# Side-chain substitutions in a minibinder against a bacterial response regulator

The target is a two-component system response regulator from an Omnitrophica bacterium, possibly a single domain of it.

Target sequence: MLMNGDVKKAKISVIDDEKDLVEALKDFLEPRNFTVSFAYDGRSGLEIIRKEKPDVVLLDIAMPDIDGRDVLVELKNNDDTKDIPVIMLTCKSAQVEIDYGMELGASAYITKPYESPHLLRQIAHVLDEKRSEDFKEKQ

Starting minibinder: SEEEFYASFTKEDLDALNRILTGIENALKDPDAGLSPEERRIAQRLADRLDVVFERAWMARMAQ

Folding the sequences together gives this model.
């Protein structure tokens, strides 16, 4: 809930097995008024998402236990999590992979390597879209 | 004022700025984009400045 008067930090969950990347994302996002939670595999990722109820998820495909695309499908099939926007952040850059991730319900798709300002702009866009959808539902 | 400037950006303005900045980034990554070394330095400097504008304008919108 990002609303008037008392700005609350947006919550981001990062699900990626690359520990150096996760640390870099924390170092980039936390100074920019985000709260970051993380998991290094798909099962832990599902647990942290359910616990933290983040405003956006950054999700890699290639993880040691479960394909991130299966994590995405599970999130979109559960009423408690289906409305949480998911940004795929992954090395899989072929257009067919991008199209498939978007078809499964991803809100955006960022291929590695990426520029940090581009990541911020995508997060901002996704949060703005969610804010607009929430406003319309309350009308 | 500076606050009024940043608060005046619409969602559509930020979406367009995002696309423009992404285009600049892609051109800077492409060795065949036809940019001289000087043009690359200028483009990077302008992108850095516009990214600051984007971030401040977005923060101004979120504070409402």
């Amino acid at each position: 809930m990002l609303m008037n008067g008392d700005v609350k930090k947006a919550k981001i969950s990062v699900i990626d097995d690359e520990k150096d990347l996760v640390e870099a994302l924390k170092d980039f996002l936390e100074p920019r008024n985000f709260t970051v939670s993380f998991a290094y595999d798909g099962r832990s990722g599902l647990e942290i998402i359910r616990k933290e109820k983040p405003d956006v998820v950054l999700l890699d495909i290639a993880m040691p236990d479960i394909d991130g695309r299966d994590v995405l499908v599970e999130l979109k099939n559960n009423d408690d999590t289906k409305d949480i926007p998911v940004i795929m952040l992954t090395c899989k850059s072929a257009q067919v992979e991008i199209d498939y991730g978007m078809e499964l319900g991803a809100s955006a798709y960022i291929t590695k390597p990426y520029e940090s300002p581009h990541l911020l702009r995508q997060i901002a866009h996704v949060l703005d879209e969610k804010r607009s959808e929430d406003f319309k539902e309350k009308q | 004022s500076e606050e009024e400037f940043y608060a005046s950006f619409t969602k559509e303005d930020l979406d367009a700025l995002n696309r423009i900045l992404t285009g600049i980034e892609n051109a800077l990554k492409d060795p065949d984009a036809g940019l001289s070394p000087e043009e690359r330095r200028i483009a990077q400097r302008l992108a850095d400045r516009l990214d600051v504008v984007f971030e401040r304008a977005w923060m101004a919108r979120m504070a409402q």

All structures and binding outcomes here are predictions from modeled interfaces, not measurements.

## 1. p.Leu21Ala

Leu21, in the binder's second helix, rests against the target's Arg121. In simulations of the complex, the p.Leu21Ala variant is predicted to bind less favorably than the running best, which is still the starting design. Alanine keeps in touch with Arg121, but a methyl group probably covers too little of the arginine's long aliphatic stem.

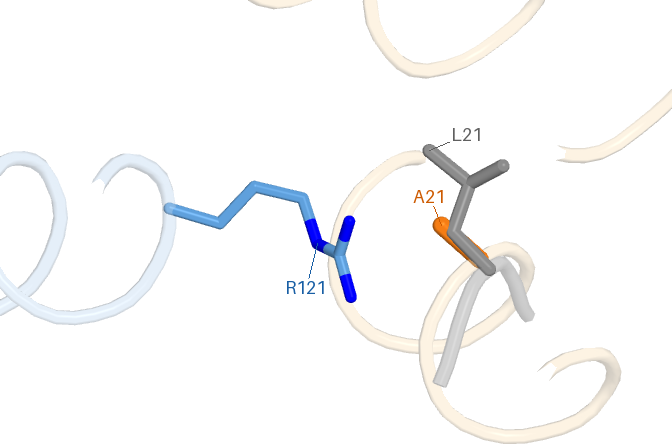
p.Leu21Ala beside the target's Arg121, with the old side chain in gray, the new one in orange and the target in blue. Here and below, any dashes link polar atoms that lie close in one sampled model; the discussion ignores those that don't recur across predictions.

## 2. p.Glu25Tyr

One turn along, the binder's Glu25 lies against the target's Glu115 and forms a salt bridge with Arg121. Relative to the running best, p.Glu25Tyr is predicted to be detrimental. The variant cannot be placed reliably on the target. Giving up the salt bridge may cost more than the ring recovers in this design.

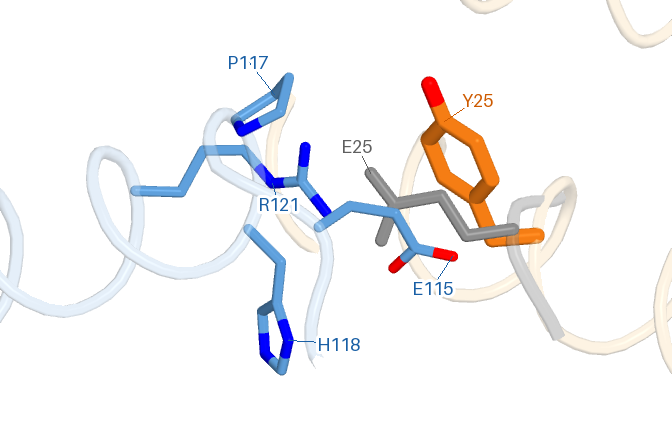
p.Glu25Tyr with the target's Glu115, Pro117, His118 and Arg121.

## 3. p.Glu55Leu

Glu55, in the binder's third helix, touches the target's Arg32 and Leu120 and pairs its charge with Arg32. The modeled effect of p.Glu55Leu is to weaken binding greatly, and no dependable binding mode emerges. Leucine might suit Leu120, but it presumably leaves Arg32 without a counter-charge.

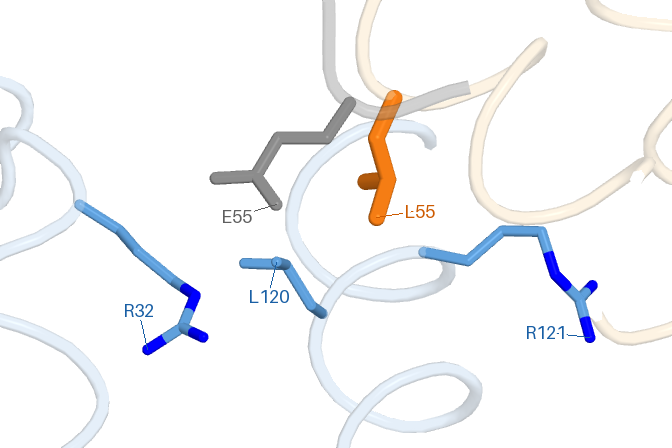
p.Glu55Leu with the target's Arg32, Leu120 and Arg121.

## 4. p.Leu21Phe

This substitution puts an aromatic ring in place of the binder leucine that leans on the target's Arg121. The prediction for p.Leu21Phe is a major setback, with the binder's placement left uncertain. Taken with the alanine result, this suggests a size preference: a methyl is too little, while a rigid ring may not fit.

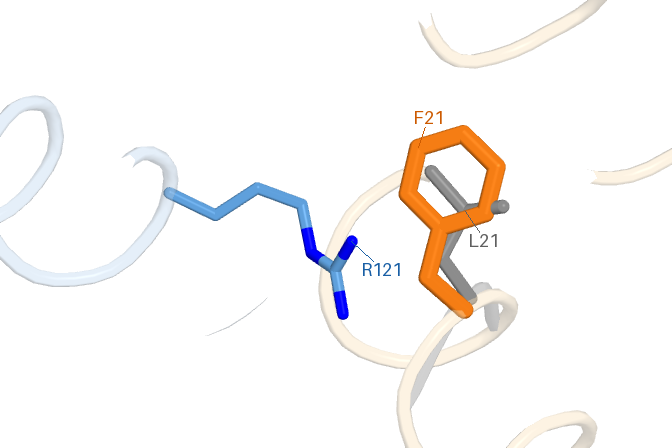
p.Leu21Phe laid onto the earlier design's pose, beside the target's Arg121.

## 5. p.Phe54Ile

The binder's Phe54, in the third helix, lies across Arg121 and Ala124 on a target helix. The p.Phe54Ile variant is computed to bind far less favorably than the running best, and its orientation on the target is unresolved. Isoleucine is also hydrophobic, so the likely problem is shape: a short, β-branched side chain cannot offer the same broad, flat face.

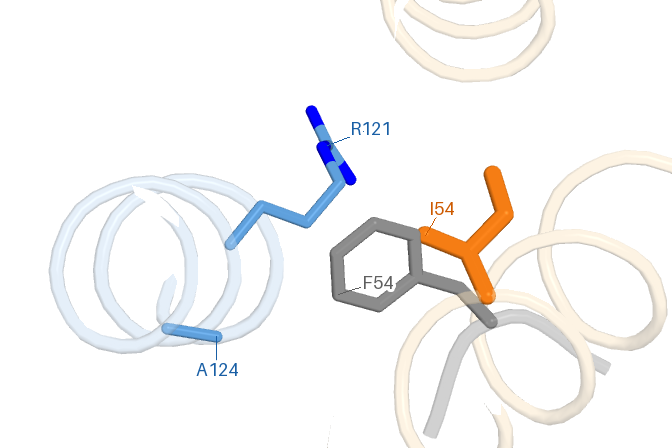
p.Phe54Ile with the target's Arg121 and Ala124.

## 6. p.Phe54His

Here a smaller, polar ring replaces the binder phenylalanine that spans the target's Arg121 and Ala124. The computed result is that p.Phe54His is detrimental to binding. His54 holds on to Arg121 but loses Ala124. Elsewhere, the binder's Trp58 gains a hydrogen bond to the Ala124 backbone, while Glu55 no longer lies snugly against the target's Arg32. A flat ring seems to preserve part of the fit, but not the full nonpolar coverage.

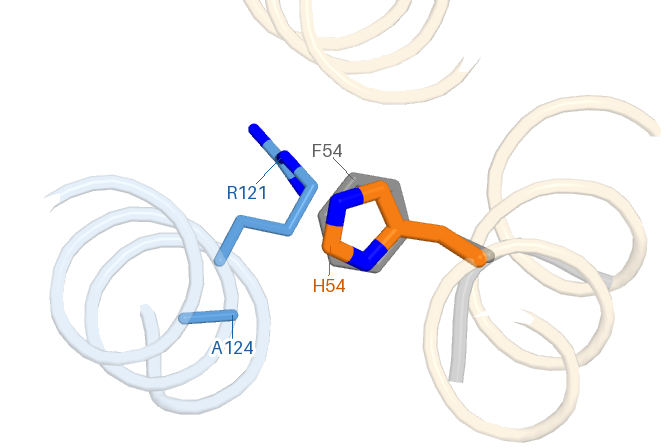
p.Phe54His with the target's Arg121 and Ala124.

## 7. p.Ala63Met

Ala63, at the end of the binder's third helix, only grazes the target's Val7. According to the prediction, p.Ala63Met leaves binding about as it is, so alanine stays. Methionine makes the same glancing contact, suggesting that there is little here for a longer side chain to grip. The binder's Thr22 also loses its hydrogen bond to the target's His118, with no evident net cost.

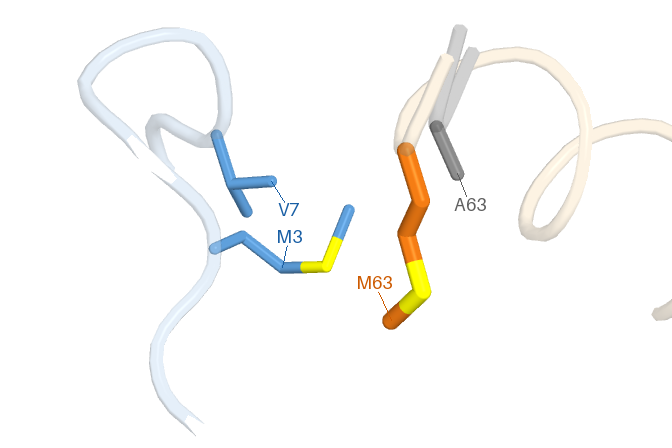
p.Ala63Met with the target's Met3 and Val7.

## 8. p.Phe54Asp

This variant exchanges the binder's ring over the target's Arg121 and Ala124 for a short carboxylate. The modeling marks p.Phe54Asp as a severe setback and yields no trustworthy complex. An acid beside an arginine looks attractive on paper, but the binder's Asp51 and Glu25 already pair with Arg121. Aspartate probably sacrifices nonpolar packing and is costly to strip of water.

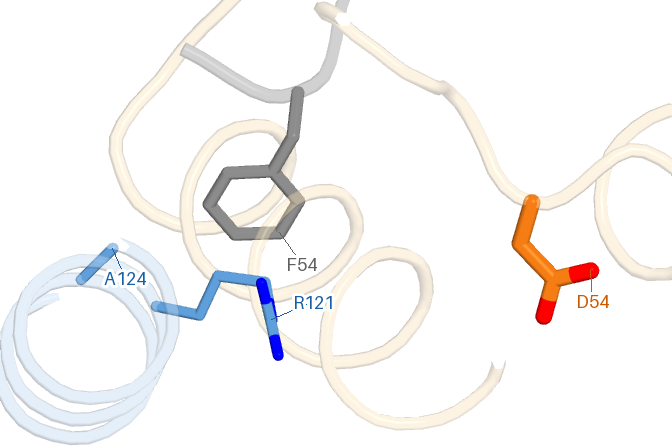
p.Phe54Asp laid onto the earlier design's pose, with the target's Arg121 and Ala124.

## 9. p.Ala47Lys

Ala47, earlier in the binder's third helix, has no persistent contact with the target. The p.Ala47Lys variant is predicted to bind more favorably than the running best and takes its place. Lysine reaches the target's Glu115 and forms a salt bridge, the likely source of the gain. That appears to outweigh two potential repulsions: Lys47 sits near the target's Arg121, and the binder's Glu25 now brings its charge near that of Glu115.

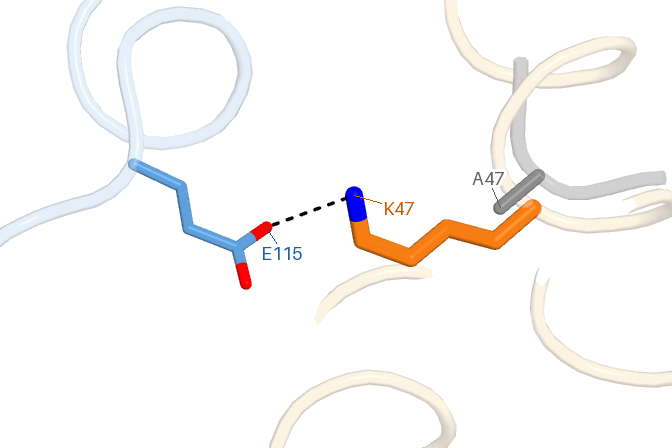
p.Ala47Lys with the target's Glu115.

## 10. p.Arg61Lys

In the running best, which now carries Lys47, Arg61 near the end of the binder's third helix forms a salt bridge with the target's Asp128. p.Arg61Lys is expected to be roughly neutral for binding, and arginine is retained. Lysine makes no lasting target contact, so the bridge seems to contribute little, perhaps because water competes well at the edge of the interface.

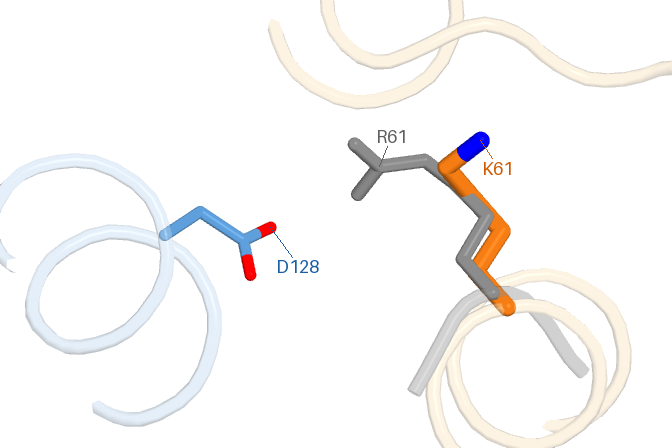
p.Arg61Lys with the target's Asp128.

## 11. p.Asn18Asp

Asn18, in the binder's second helix, rests against the target's Arg121 and hydrogen-bonds to it. The predicted effect of p.Asn18Asp is weaker binding, even though Asp18 keeps the packing and forms a salt bridge with Arg121. Nearby, the binder's Asp15 loses its hydrogen bond to the target's His125 and moves away from Glu129, while the binder's Lys11 comes off Asp128. Another acid may add little around an arginine already so well paired, while unsettling this end of the helix.

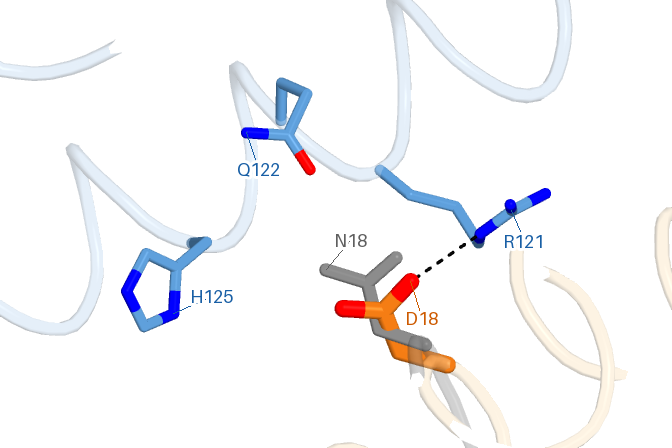
p.Asn18Asp with the target's Arg121, Gln122 and His125.

## 12. p.Phe54Ile

Isoleucine is tried at binder position 54 again, now with Lys47 present and Phe54 still covering the target's Arg121 and Ala124. The computed verdict on p.Phe54Ile is a large setback, once more without a credible docked arrangement. The added salt bridge apparently cannot make up for losing the ring.

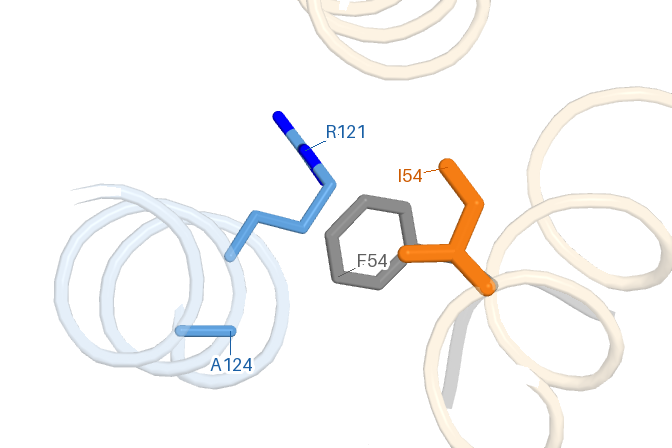
p.Phe54Ile in the Lys47 design, with the target's Arg121 and Ala124.

## 13. p.Met59Phe

Met59, in the binder's third helix, just brushes Arg32 and Asn33 in a target loop. The p.Met59Phe variant is expected to bind more favorably and becomes the running best. Phe59 settles against the target's Arg32 and Phe34, and the neighboring Trp58 gains packing against the target's Asp128. A rigid aromatic ring probably suits the arginine and phenylalanine surfaces better than flexible methionine does.

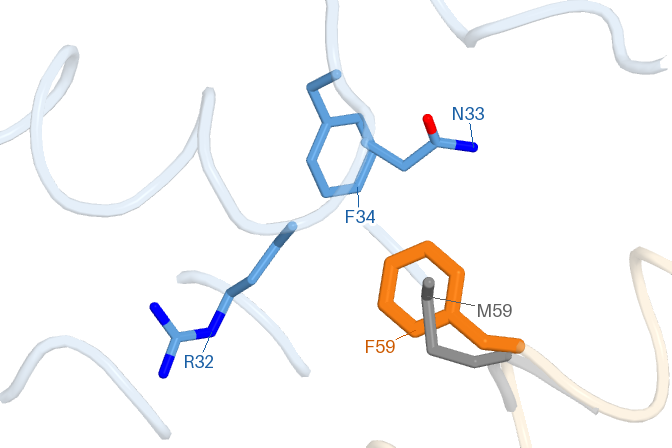
p.Met59Phe with the target's Arg32, Asn33 and Phe34.

## 14. p.Glu55Phe

With Lys47 and Phe59 in place, the binder's Glu55 still touches the target's Leu120 and forms its salt bridge with Arg32. Relative to the running best, p.Glu55Phe is predicted to be highly detrimental. The ring keeps the Leu120 contact but loses Arg32 altogether. Both hydrophobic replacements fare badly here, which points to the charge pair as the important interaction.

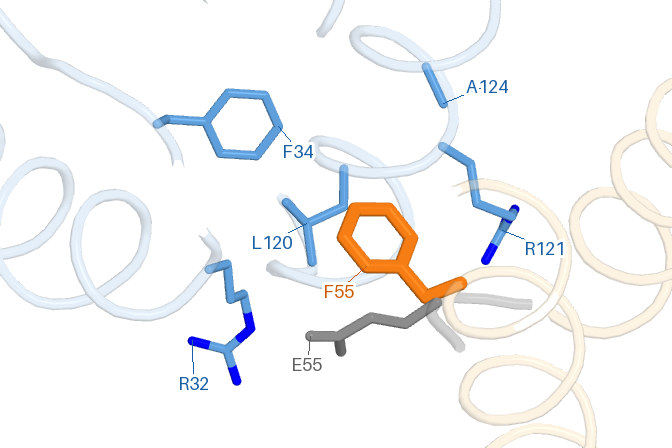
p.Glu55Phe with the target's Arg32, Phe34, Leu120, Arg121 and Ala124.

## 15. p.Asn18Leu

This substitution replaces the binder amide that hydrogen-bonds to the target's Arg121 with a hydrocarbon of similar size. The modeled effect of p.Asn18Leu is to weaken binding. Leu18 contacts both Arg121 and the target's His125 but cannot hydrogen-bond. The binder's Thr22 also loses its bond to Arg121, although Glu25 gains one to the target's His118. The added nonpolar contact seems a poor trade in such polar surroundings.

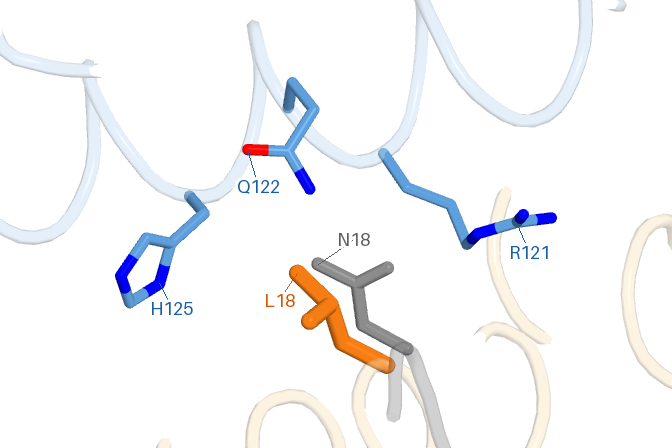
p.Asn18Leu with the target's Arg121, Gln122 and His125.

## 16. p.Asn18Ser

Serine now stands in for the binder's Asn18, which both touches and hydrogen-bonds to the target's Arg121. The forecast for p.Asn18Ser is an essentially neutral change, so asparagine remains. Ser18 stays against Arg121 without the hydrogen bond, and the binder's Glu25 again picks up one to the target's His118. The asparagine's bond therefore looks dispensable, and the position may simply prefer a small, uncharged polar residue.

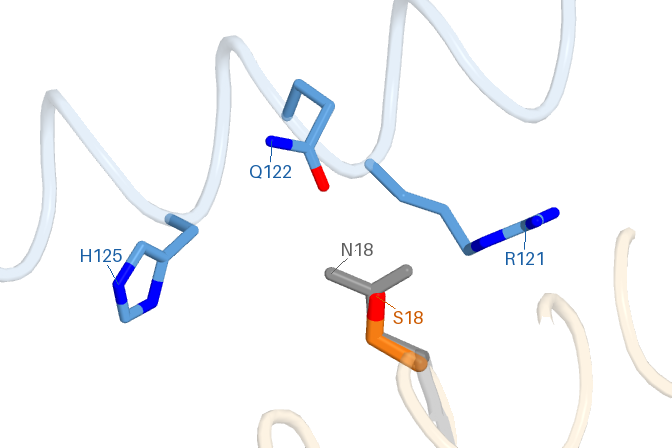
p.Asn18Ser with the target's Arg121, Gln122 and His125.

## 17. p.Lys29Arg

In the running best, Lys29, late in the binder's second helix, makes only fleeting contact with the target's Pro113. The p.Lys29Arg variant is computed to bind about as favorably as the running best and is not carried forward. Arginine likewise skims Pro113 and finds no partner for its guanidinium group. The hydrogen bond from the binder's Glu25 to the target's His118 appears here too, without a clear benefit.

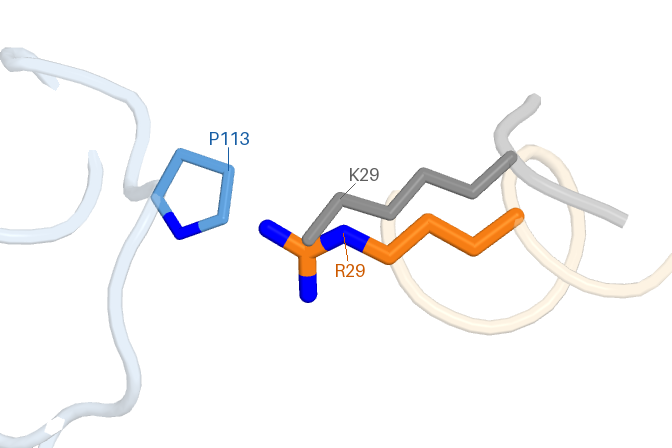
p.Lys29Arg with the target's Pro113.

## 18. p.Glu25Tyr

Tyrosine is tried at binder position 25 again, this time alongside Lys47 and Phe59. In this design, Glu25 forms a salt bridge with the target's Arg121 but also sits near the negative charge of Glu115. p.Glu25Tyr is predicted to be strongly beneficial, and the variant becomes the running best.

Tyr25 lies against the target's Glu115 and His118 and hydrogen-bonds to the Glu115 backbone. The binder's Lys29 now hydrogen-bonds to the target's Thr111 and the backbone of Pro113, and its Asn18 gains a bond to the Arg121 backbone. Trading a repulsive charge for a ring that both packs and hydrogen-bonds plausibly explains the gain.

The same substitution was unfavorable in the starting design, so its effect depends on context. Lys47 may steady the binder beside Glu115 enough for tyrosine to settle, but no variant separates its role from that of Phe59.

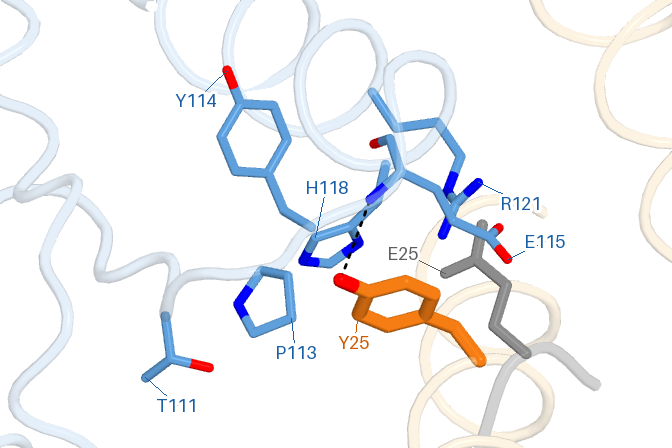
p.Glu25Tyr with the target's Thr111, Pro113, Tyr114, Glu115, His118 and Arg121.

## The resulting design

The best design overall is p.Glu25Tyr/p.Ala47Lys/p.Met59Phe. It has a confidently modeled interface and is predicted to bind far more favorably than the starting design.

Final minibinder: SEEEFYASFTKEDLDALNRILTGIYNALKDPDAGLSPEERRIAQRLKDRLDVVFERAWFARMAQ

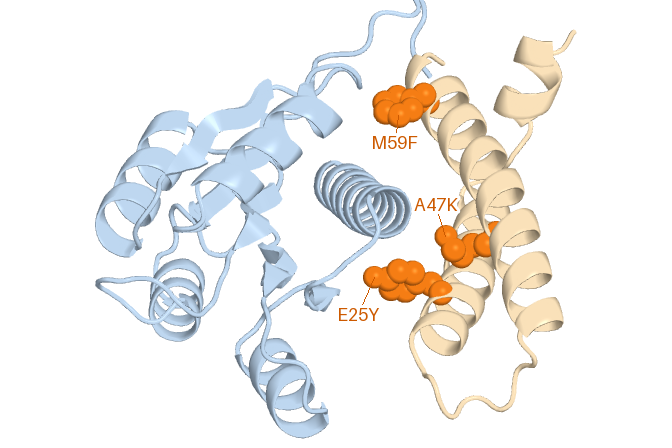
The final complex, with the target in pale blue, the binder in pale orange and the side chains that differ from the start as orange spheres.

## What this target wants from a binder

The predictions favor an interface centered on the target's Arg121. The binder surrounds it with a medium-sized aliphatic residue at 21, a broad nonpolar ring at 54 and a small neutral polar residue at 18. Asp51 supplies a counter-charge, though it was never varied.

At the target's Arg32, the predictions favor glutamate at binder position 55, with phenylalanine at 59 covering Arg32 and Phe34. The binder's Trp58, also untested, spans the target's Phe34, Ala124, Leu127 and Asp128. At the target's Glu115, they favor lysine at 47 and tyrosine at 25, the latter only in the design already carrying Lys47 and Phe59.

Binder positions 29, 61 and 63 tolerate the replacements tried, although Lys29 acquires its hydrogen bonds only later, with Tyr25. The changes predicted to be worth avoiding are shrinking or enlarging Leu21, replacing Phe54 with a branched, polar or acidic side chain, making position 55 hydrophobic, and putting aspartate or leucine at 18.